Reading an antibody interface with TusB

Our starting design was an antibody Fv, modelled with loops from both variable domains resting against TusB, a sulfurtransferase complex subunit from Enterobacteriaceae. All structures and binding effects described here came from computational prediction, with no laboratory measurement.

The target sequence: MLYILSNSPLCCNFVLLLDILNKNDDLILIQDGVLAGLSNSIFYKKIRHMKYQKQLSIFAIQNDIVTRGLLNNFSKEIIIIDYKQFVDLTVKHKQQILWS

The starting design: VH: QVQLVESGGGVVRPGRSLRLSCAASGFTFSDYDMNWVRQAPGKGLEWVAYIVSNGILKYYRDSVKGRFTISRDDSKNTLYLQMNSLRTEDTAVYYCARNLNPIYSPEENTNAMGVWGLGTTVTVSS VL: DIVMTQSPLSLSVTPGEPASISCRSSQSLVRDYDGIIIDWYLQKPGHSPQLLIYLTSKRLSGVPDRFSGSGSGTEYTLKISRVEAEDVGVYYCMQETPESDTFGQGTKLEIK

Folding the sequences together gives this model.
Amino acid sequence: MLYILSNSPLCCNFVLLLDILNKNDDLILIQDGVLAGLSNSIFYKKIRHMKYQKQLSIFAIQNDIVTRGLLNNFSKEIIIIDYKQFVDLTVKHKQQILWS
Amino acid sequence: QVQLVESGGGVVRPGRSLRLSCAASGFTFSDYDMNWVRQAPGKGLEWVAYIVSNGILKYYRDSVKGRFTISRDDSKNTLYLQMNSLRTEDTAVYYCARNLNPIYSPEENTNAMGVWGLGTTVTVSS
Amino acid sequence: DIVMTQSPLSLSVTPGEPASISCRSSQSLVRDYDGIIIDWYLQKPGHSPQLLIYLTSKRLSGVPDRFSGSGSGTEYTLKISRVEAEDVGVYYCMQETPESDTFGQGTKLEIK
């Protein structure tokens, strides 16, 4: 399943989202969701735990990082992708969930 | 055969510039994040710079920020390090290194450096 | 700034005996599950570095099973169950971080 975070992780139950992900899921950060990928995010340690315990990859859309001026503060542990690569993720999964 | 070959090292005076090149072959260069790592004579390894596969994000150790610029040209399969305002403490062997996995490796999410070049020597002395 | 401290800095081992190299991060942790990401490299004399262990405990394909990595919190260990002559060189730990990577100062392994 593809989970899509479009809201700031401070404005939704992001911890619950991270807890329900399993190895067959992907998570993509878009719009204000890209704030979860900042190097100084309060969630970065939880994201690392997910990455190494559950072997999950977390993606972020390049355009939303650029337009928010976040390039200098973005973690290299998040996989940055363009819209073509985002389409590939949507094709990989039968269902997408917009997490709000 | 996966291979990285550095060039452009030399002897220069402090304050001058050098550009290092790293020619990549045997793999799809555009799929991988790349690194520069250096080693001063008789000293340990020191990470210098990191560039993501599409070139949009770049990271530097604090001591080289504002002086060094990492870049890549995927049409030439080449990684670069532009070194300006060189100091004696920049004297080292400079290694080009590729991340272990391509950006779409779903199994293992690591920034470990799996492929290394032979290095090129930079000497900054008066 | 994160500092990685290796211990010992030099190790002399009789062939066939075990060796243990530790690596400690200066990073402050709030909770026990806040572990860090450690990779281990070997630089043999006259050669470029080579990756041995990544993600703390995963051996790179082709690395002998006498090498093992473990650790938690800020303390991490590379063990060699039986040292062989080909294991001579300098061992480096590296911590992966969100914006930089940090090597330890190295541990030189020699044969007695």
């Amino acid at each position: 399943m593809l989970y899509i975070l479009s809201n700031s992780p401070l404005c939704c139950n992001f911890v619950l989202l991270l807890d329900i992900l399993n190895k067959n899921d992907d998570l993509i950060l878009i719009q204000d969701g890209v704030l979860a990928g900042l190097s100084n995010s309060i969630f970065y340690k939880k994201i690392r735990h997910m990455k190494y315990q559950k072997q999950l990859s977390i993606f972020a859309i390049q355009n939303d990082i650029v337009t928010r001026g976040l390039l200098n503060n973005f973690s290299k542990e998040i996989i940055i992708i363009d819209y073509k690569q985002f389409v590939d993720l949507t094709v990989k999964h039968k269902q997408q969930i917009l997490w709000s | 055969q996966v291979q990285l070959v550095e060039s452009g090292g030399g002897v220069v005076r402090p304050g001058r510039s050098l550009r290092l090149s790293c020619a990549a072959s045997g793999f799809t260069f555009s799929d991988y994040d790349m690194n520069w790592v250096r080693q001063a004579p008789g000293k340990g390894l020191e990470w210098v710079a990191y560039i993501v596969s599409n070139g949009i994000l770049k990271y530097y150790r604090d001591s080289v920020k504002g002086r060094f610029t990492i870049s890549r040209d995927d049409s030439k399969n080449t990684l670069y390090l532009q070194m300006n305002s060189l100091r004696t403490e920049d004297t080292a062997v400079y290694y080009c290194a590729r991340n272990l996995n391509p950006i779409y490796s779903p199994e293992e999410n690591t920034n470990a450096m799996g492929v290394w070049g032979l290095g090129t020597t930079v000497t900054v002395s008066s | 700034d994160i500092v990685m401290t290796q211990s010992p800095l030099s190790l002399s081992v009789t062939p066939g005996e075990p060796a243990s190299i530790s690596c400690r991060s200066s990073q402050s942790l709030v909770r026990d599950y806040d572990g860090i990401i450690i990779d281990w490299y070997l630089q043999k004399p006259g050669h470029s570095p080579q990756l041995l262990i990544y993600l703390t405990s995963k051996r790179l394909s082709g690395v002998p099973d006498r090498f093992s990595g473990s650790g938690s919190g800020t303390e991490y260990t590379l063990k060699i169950s039986r040292v062989e002559a080909e294991d001579v060189g300098v061992y480096y730990c590296m911590q992966e971080t969100p914006e930089s990577d940090t090597f330890g100062q190295g541990t030189k392994l020699e044969i007695k």

The prefixes H: and L: mark the antibody's heavy and light chains, each numbered sequentially, and residues without a prefix belong to TusB.

Let us begin at the target's Lys76, where the two chains met. H:Tyr50 and H:Tyr59 lay against it, L:Asp101 formed a salt bridge with it, and the CDR-L3 backbone added hydrogen bonds. Nearby, CDR-H2 covered Gln62, Leu71, Phe74 and Ile80. CDR-H3 reached Phe59, Ile81 and Lys51, while the light chain leaned on the helical residues Tyr44, Arg48 and Tyr52. Each candidate was built on the best design so far and compared with it.

1. We start in CDR-L3 with L:P98Y. The proline rested on Ser39 and Tyr44 and shared a main-chain hydrogen bond with Lys76. This candidate ranked lower and was set aside. Tyrosine gave up those contacts to lie against Lys45, and L:Glu99 lost its hydrogen bond to Ser39. The large ring probably did not fit where the compact proline had sat.

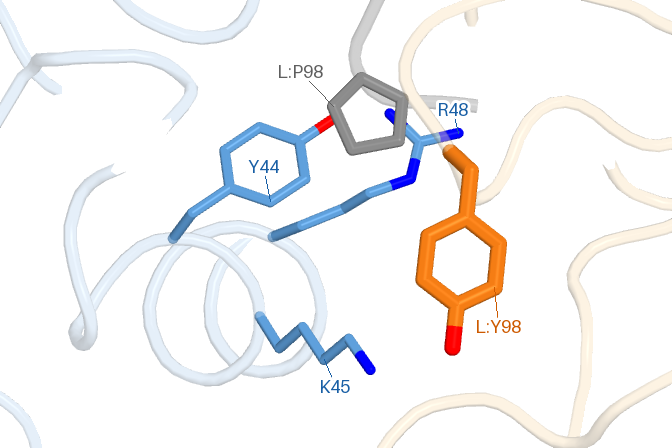
L:P98Y with the old binder overlaid on the new pose, showing the old side chain in gray, the new in orange, and target residues Tyr44, Lys45 and Arg48 in blue. Throughout, dashed lines are the polar contacts of just the one model drawn; the text counts only contacts that most of the models share.

2. In CDR-H2, H:Y59M replaced a tyrosine that lay against Lys76 and hydrogen-bonded to the backbone of Phe74 and Lys76. The substitution was predicted to impair binding. The complex could not be modelled with confidence, so we can only infer that flexible methionine was a poor stand-in for a rigid ring tipped with a hydroxyl.

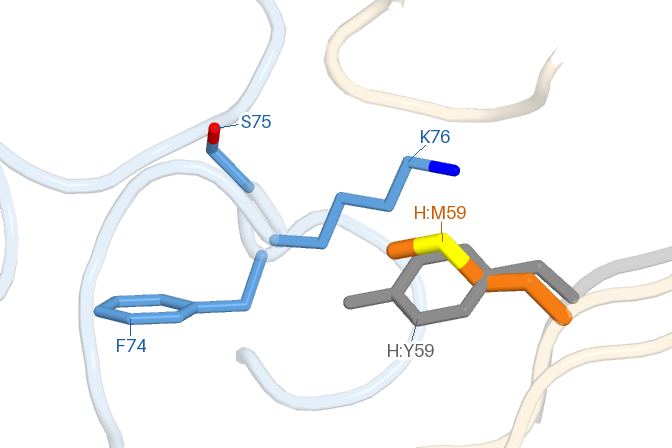
H:Y59M beside the target's Phe74, Ser75 and Lys76.

3. H:Y59D put a negative charge in place of that same tyrosine beside Phe74 and Lys76. It ranked far lower, and no reliable pose emerged. Aspartate can pair with lysine, but here it was probably too short to reach the target backbone and offered little surface for packing.

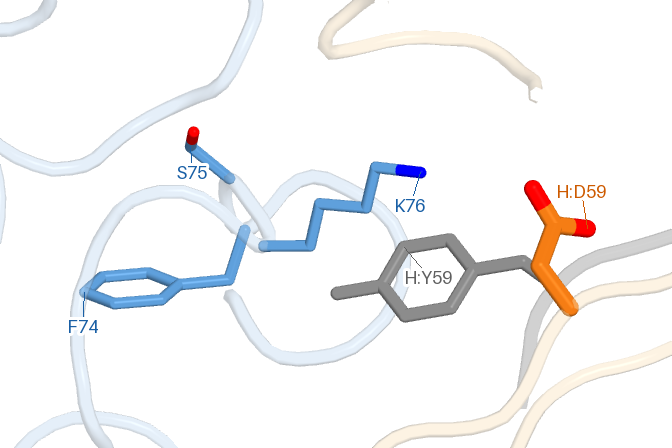
H:Y59D with Phe74, Ser75 and Lys76 of TusB.

4. L:P98N exchanged the proline on Ser39, Tyr44 and Lys76 for a small amide. The ranking hardly moved, so proline stayed. Asparagine only grazed Tyr44 and Lys76, and the backbone hydrogen bond from L:Glu96 to Arg48 disappeared. New heavy-chain hydrogen bonds to Gln55, Ser57 and Ile80 may have compensated.

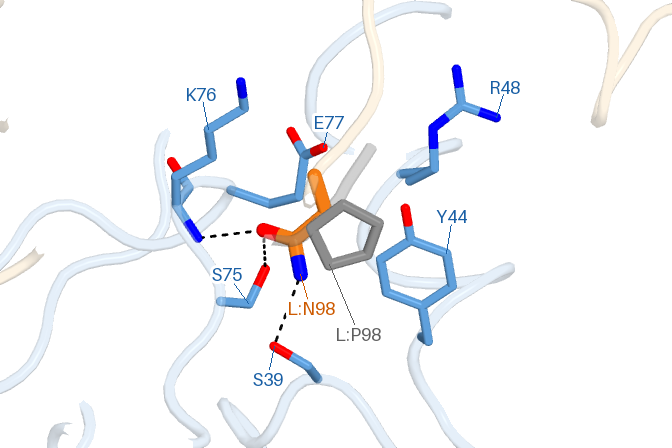
L:P98N among target residues including Ser39, Tyr44 and Lys76.

5. With H:Y59V, a short, branched hydrophobic residue replaced the tyrosine contacting Phe74 and Lys76. This was predicted to impair binding severely, and the pose was uncertain. Since methionine, aspartate and valine all fell short, tyrosine's combination of reach, ring and hydroxyl seemed important, although these candidates did not separate those features.

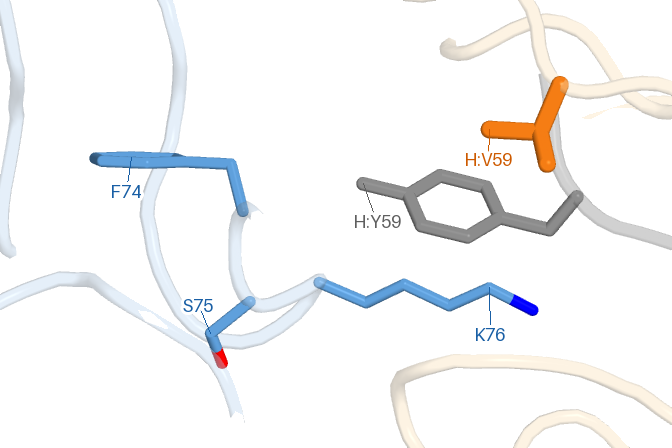
H:Y59V next to the target loop from Phe74 to Lys76.

6. Turning to CDR-H3, H:N109Q lengthened an amide that rested against Lys51. The candidate ranked about level and was not kept. Glutamine reached Ser57 and Ile79 as well, but H:Tyr104 left Phe59 and L:Leu55 left Tyr52. Contact appeared to be redistributed with little net benefit.

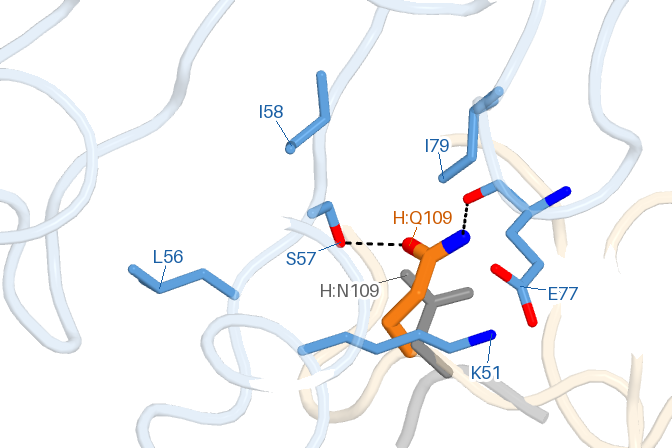
H:N109Q with target residues including Lys51, Ser57 and Ile79.

7. In CDR-L1, L:Y33R replaced a tyrosine that only brushed His49. Predicted binding was essentially unchanged, and tyrosine remained. Arginine found no stable partner, although neighbouring L:Asp32 settled against Lys45. In this design there was probably little to lose at the position.

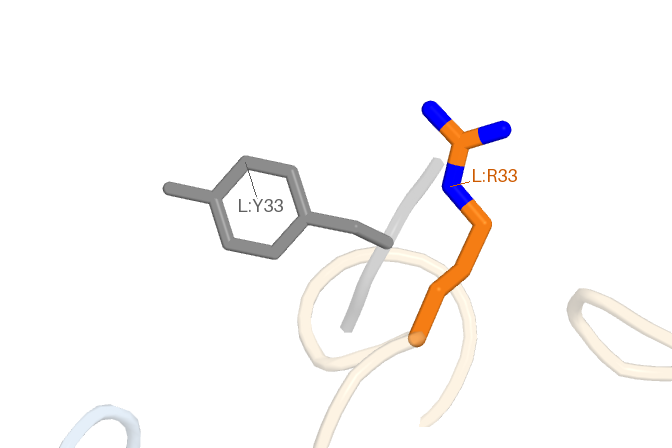
L:Y33R, with the old binder superimposed on the new pose.

8. H:N111Q extended a CDR-H3 residue that lightly touched Lys76 and Glu77. It ranked much the same, leaving the start as the best design so far. Glutamine lay against Lys76 and hydrogen-bonded to it, while the CDR-L1 backbone gained bonds to Lys45 and His49. The contacts did not explain why these gains brought no advantage.

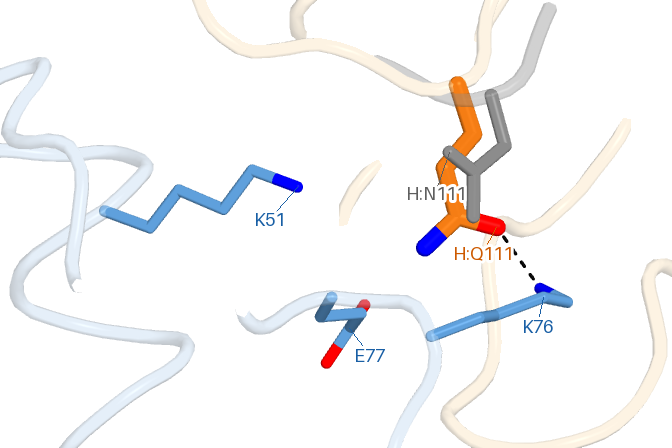
H:N111Q near the target's Lys51, Lys76 and Glu77.

9. H:V52N made a CDR-H2 position polar, replacing a valine that had no consistent contact with TusB. This candidate ranked far higher and became the best design so far. Asparagine itself only skimmed Ile80, but its neighbours shifted. H:Asn54 gained a hydrogen bond to the Ile80 backbone, H:Leu57 moved from Phe74 to Lys76, and H:Tyr59 lost its contacts with Lys76. The amide may have favored a better loop conformation, since its direct contact could hardly account for so large an effect.

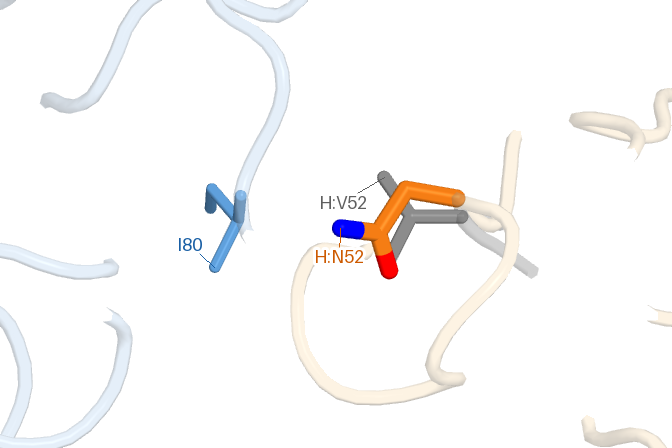
H:V52N beside Ile80 of TusB.

10. On that background, H:N54D converted an amide to an acid at a residue hydrogen-bonded to Gln62 and the Ile80 backbone. The substitution was predicted to impair binding and was dropped. Aspartate kept the Gln62 bond but lost the one to Ile80. A carboxylate cannot donate a hydrogen bond, and its charge was probably unwelcome near a backbone carbonyl.

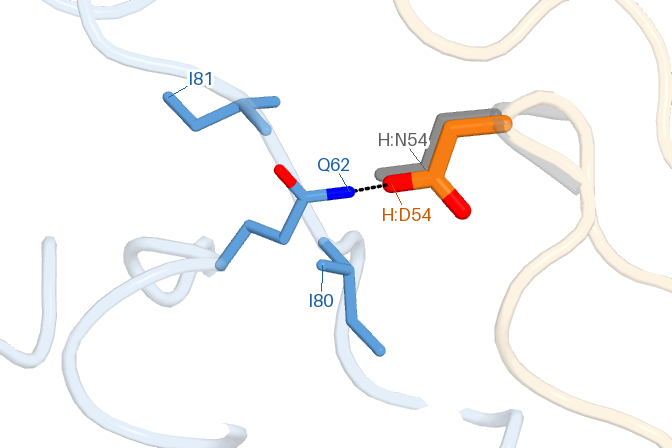
H:N54D with the target's Gln62, Ile80 and Ile81.

11. H:Y104F removed the hydroxyl from the CDR-H3 ring lying against Phe59. It ranked higher and was carried forward. Phenylalanine retained Phe59 and added Gln85. Along the loop, H:Glu108 hydrogen-bonded to Gln55, H:Asn109 met Ile79, and H:Asn111 bonded to the Lys76 backbone. This largely hydrophobic patch may have preferred a ring with no hydroxyl to strip of water.

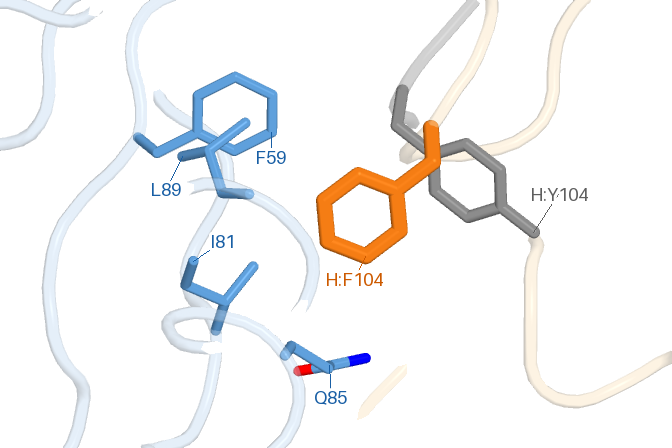
H:Y104F among target residues Phe59, Ile81, Gln85 and Leu89.

12. L:G35V added a side chain in CDR-L1, where glycine made only glancing contact with Arg48. It was predicted to improve binding and joined the best design so far. Valine nestled against Arg48 and His49, and its backbone hydrogen-bonded to Arg48. L:Tyr33 also reached Ile42. Fuller coverage of the helix apparently outweighed several costs: L:Ile37 left Arg48, the recent H:Glu108 and H:Asn111 bonds vanished, and L:Glu96 approached the similarly charged Glu77.

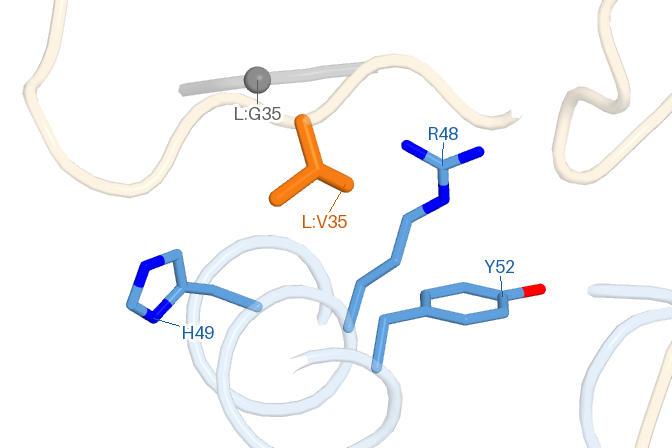
L:G35V alongside Arg48, His49 and Tyr52 of TusB.

13. L:P98W replaced a proline that by now touched Ser39, Tyr44, Arg48, Ser75 and Glu77, besides its main-chain bond to Lys76. The candidate ranked lower and was discarded. Tryptophan preserved that bond but packed only against Ser39 and Tyr44. L:Thr97 lost its hydrogen bond to Lys76, as did H:Tyr59 to Asn72. As with tyrosine, aromatic bulk probably disturbed a close fit.

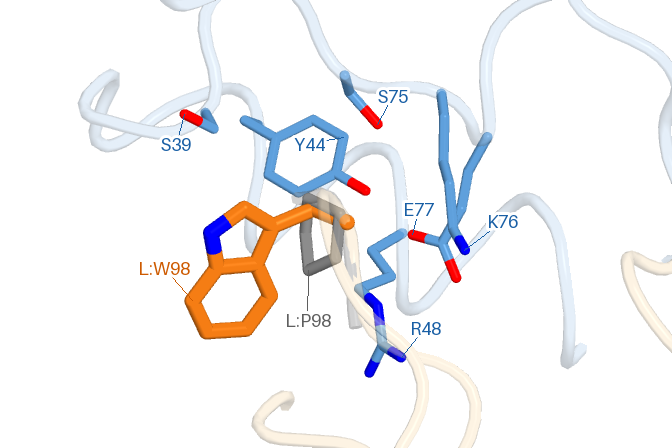
L:P98W amid the target's Ser39, Tyr44, Arg48 and Ser75 through Glu77.

14. L:R31D reversed the charge of a CDR-L1 residue in faint contact with Ile42. The ranking held steady, so arginine was retained. Both the new aspartate and L:Asp34 formed salt bridges with Lys45, while L:Tyr33 left Ile42 and H:Phe104 left Ile81. The lost hydrophobic packing may have cancelled the electrostatic gain.

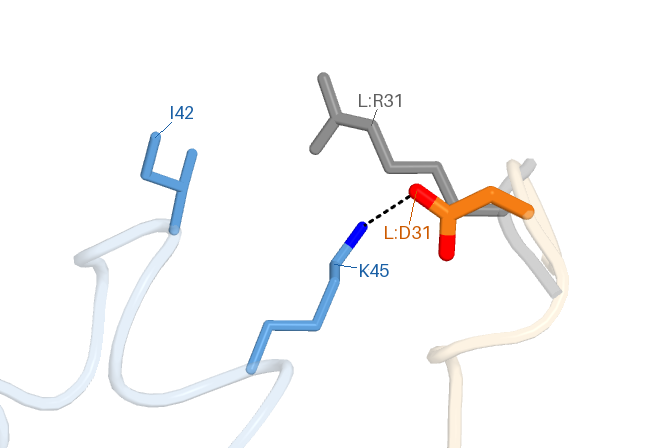
L:R31D near target residues Ile42 and Lys45.

15. H:N111Q came up again on the updated design, where the asparagine still only brushed Lys76 and Glu77. Predicted binding stayed about the same, and the substitution was not adopted. Glutamine lay along Lys76 and hydrogen-bonded to both its backbone and its side chain. Those bonds perhaps only repaid the cost of shedding water and ordering a longer side chain.

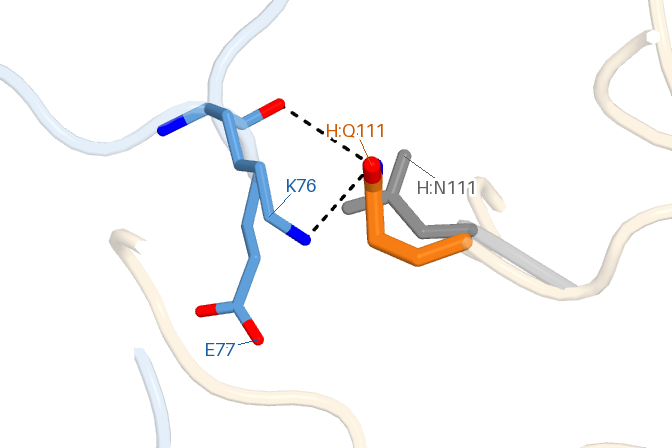
H:N111Q beside the target's Lys76 and Glu77.

16. H:E108P placed a rigid residue in CDR-H3, where glutamate leaned on Gln55. It ranked alongside the best design so far without displacing it. Proline also touched Gln55, and L:Lys58 gained a hydrogen bond there, while H:Asn109 lost its backbone bond to Lys51. The negative charge therefore seemed dispensable.

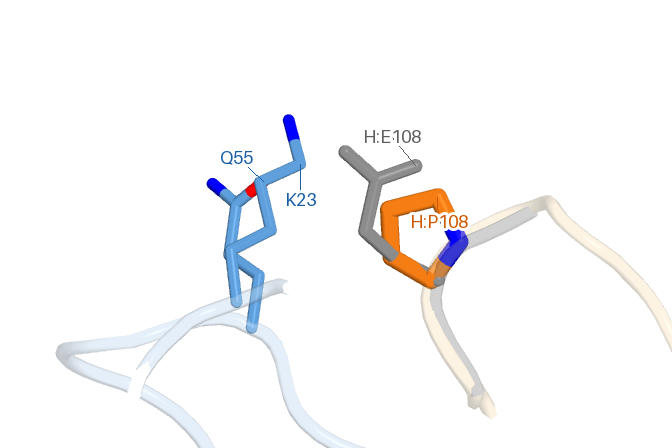
H:E108P with Lys23 and Gln55 of TusB.

17. L:T97S trimmed a methyl group from a CDR-L3 residue whose backbone hydrogen-bonded to Lys76. The prediction showed no appreciable change, and threonine stayed. Serine made the same bond, though H:Phe104 lost contact with Ile81. Because the bond came from the main chain, the methyl probably mattered little.

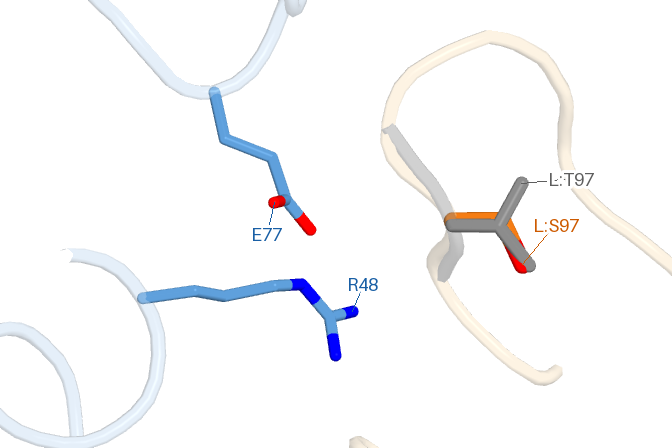
L:T97S near the target's Arg48 and Glu77.

18. H:N54T swapped an amide for a hydroxyl at a residue whose hydrogen bond now went to Gln62 alone. This candidate ranked about equal and was not carried forward. Threonine maintained that bond, and H:Asn111 regained one to the Lys76 backbone. Set beside the aspartate result, this suggested that a neutral polar group mattered more than the amide itself.

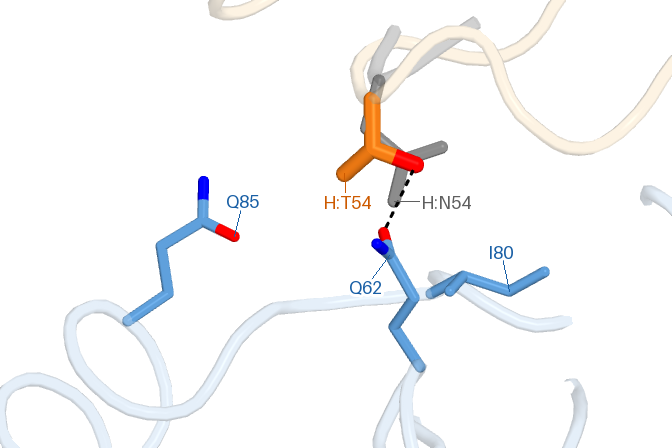
H:N54T with target residues Gln62, Ile80 and Gln85.

The best design overall was candidate 12, which combined H:V52N, H:Y104F and L:G35V. It ranked far higher than the start, and its interface was predicted with confidence.

Its sequence: VH: QVQLVESGGGVVRPGRSLRLSCAASGFTFSDYDMNWVRQAPGKGLEWVAYINSNGILKYYRDSVKGRFTISRDDSKNTLYLQMNSLRTEDTAVYYCARNLNPIFSPEENTNAMGVWGLGTTVTVSS VL: DIVMTQSPLSLSVTPGEPASISCRSSQSLVRDYDVIIIDWYLQKPGHSPQLLIYLTSKRLSGVPDRFSGSGSGTEYTLKISRVEAEDVGVYYCMQETPESDTFGQGTKLEIK

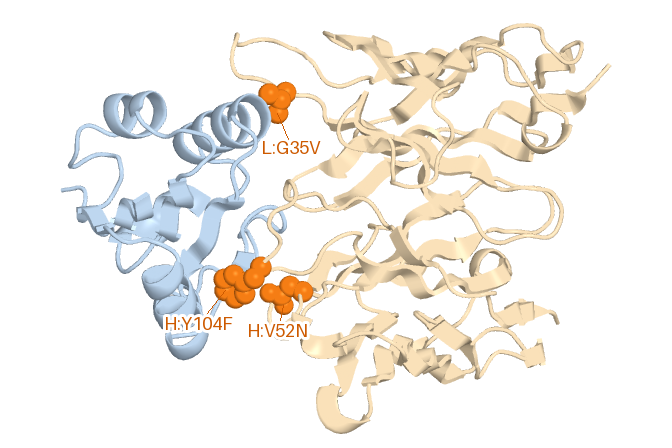
The whole final complex, with TusB in pale blue, the antibody in pale orange, and the side chains that differ from the start as orange spheres.

So what did TusB want from a binder? The predictions favored enclosing Lys76 with the aromatic rings of H:Tyr50 and H:Tyr59, the acid of L:Asp101, and the backbone of L:Thr97 and a compact L:Pro98. In CDR-H2, they favored asparagine at H:52 and a neutral polar residue at H:54 facing Gln62, with hydrophobic H:Ile56 and H:Leu57 covering Leu71. Elsewhere they preferred phenylalanine at H:104 against Phe59, Ile81 and Gln85, and a small hydrophobic side chain, valine, at L:35 against Arg48 and His49.

The predictions argued against replacing H:Tyr59, putting a bulky aromatic at L:98, or placing a negative charge at H:54. Extra hydrogen bonds from H:111 and salt bridges to Lys45 brought no clear gain, so added polar contact alone was a poor guide to stronger predicted binding.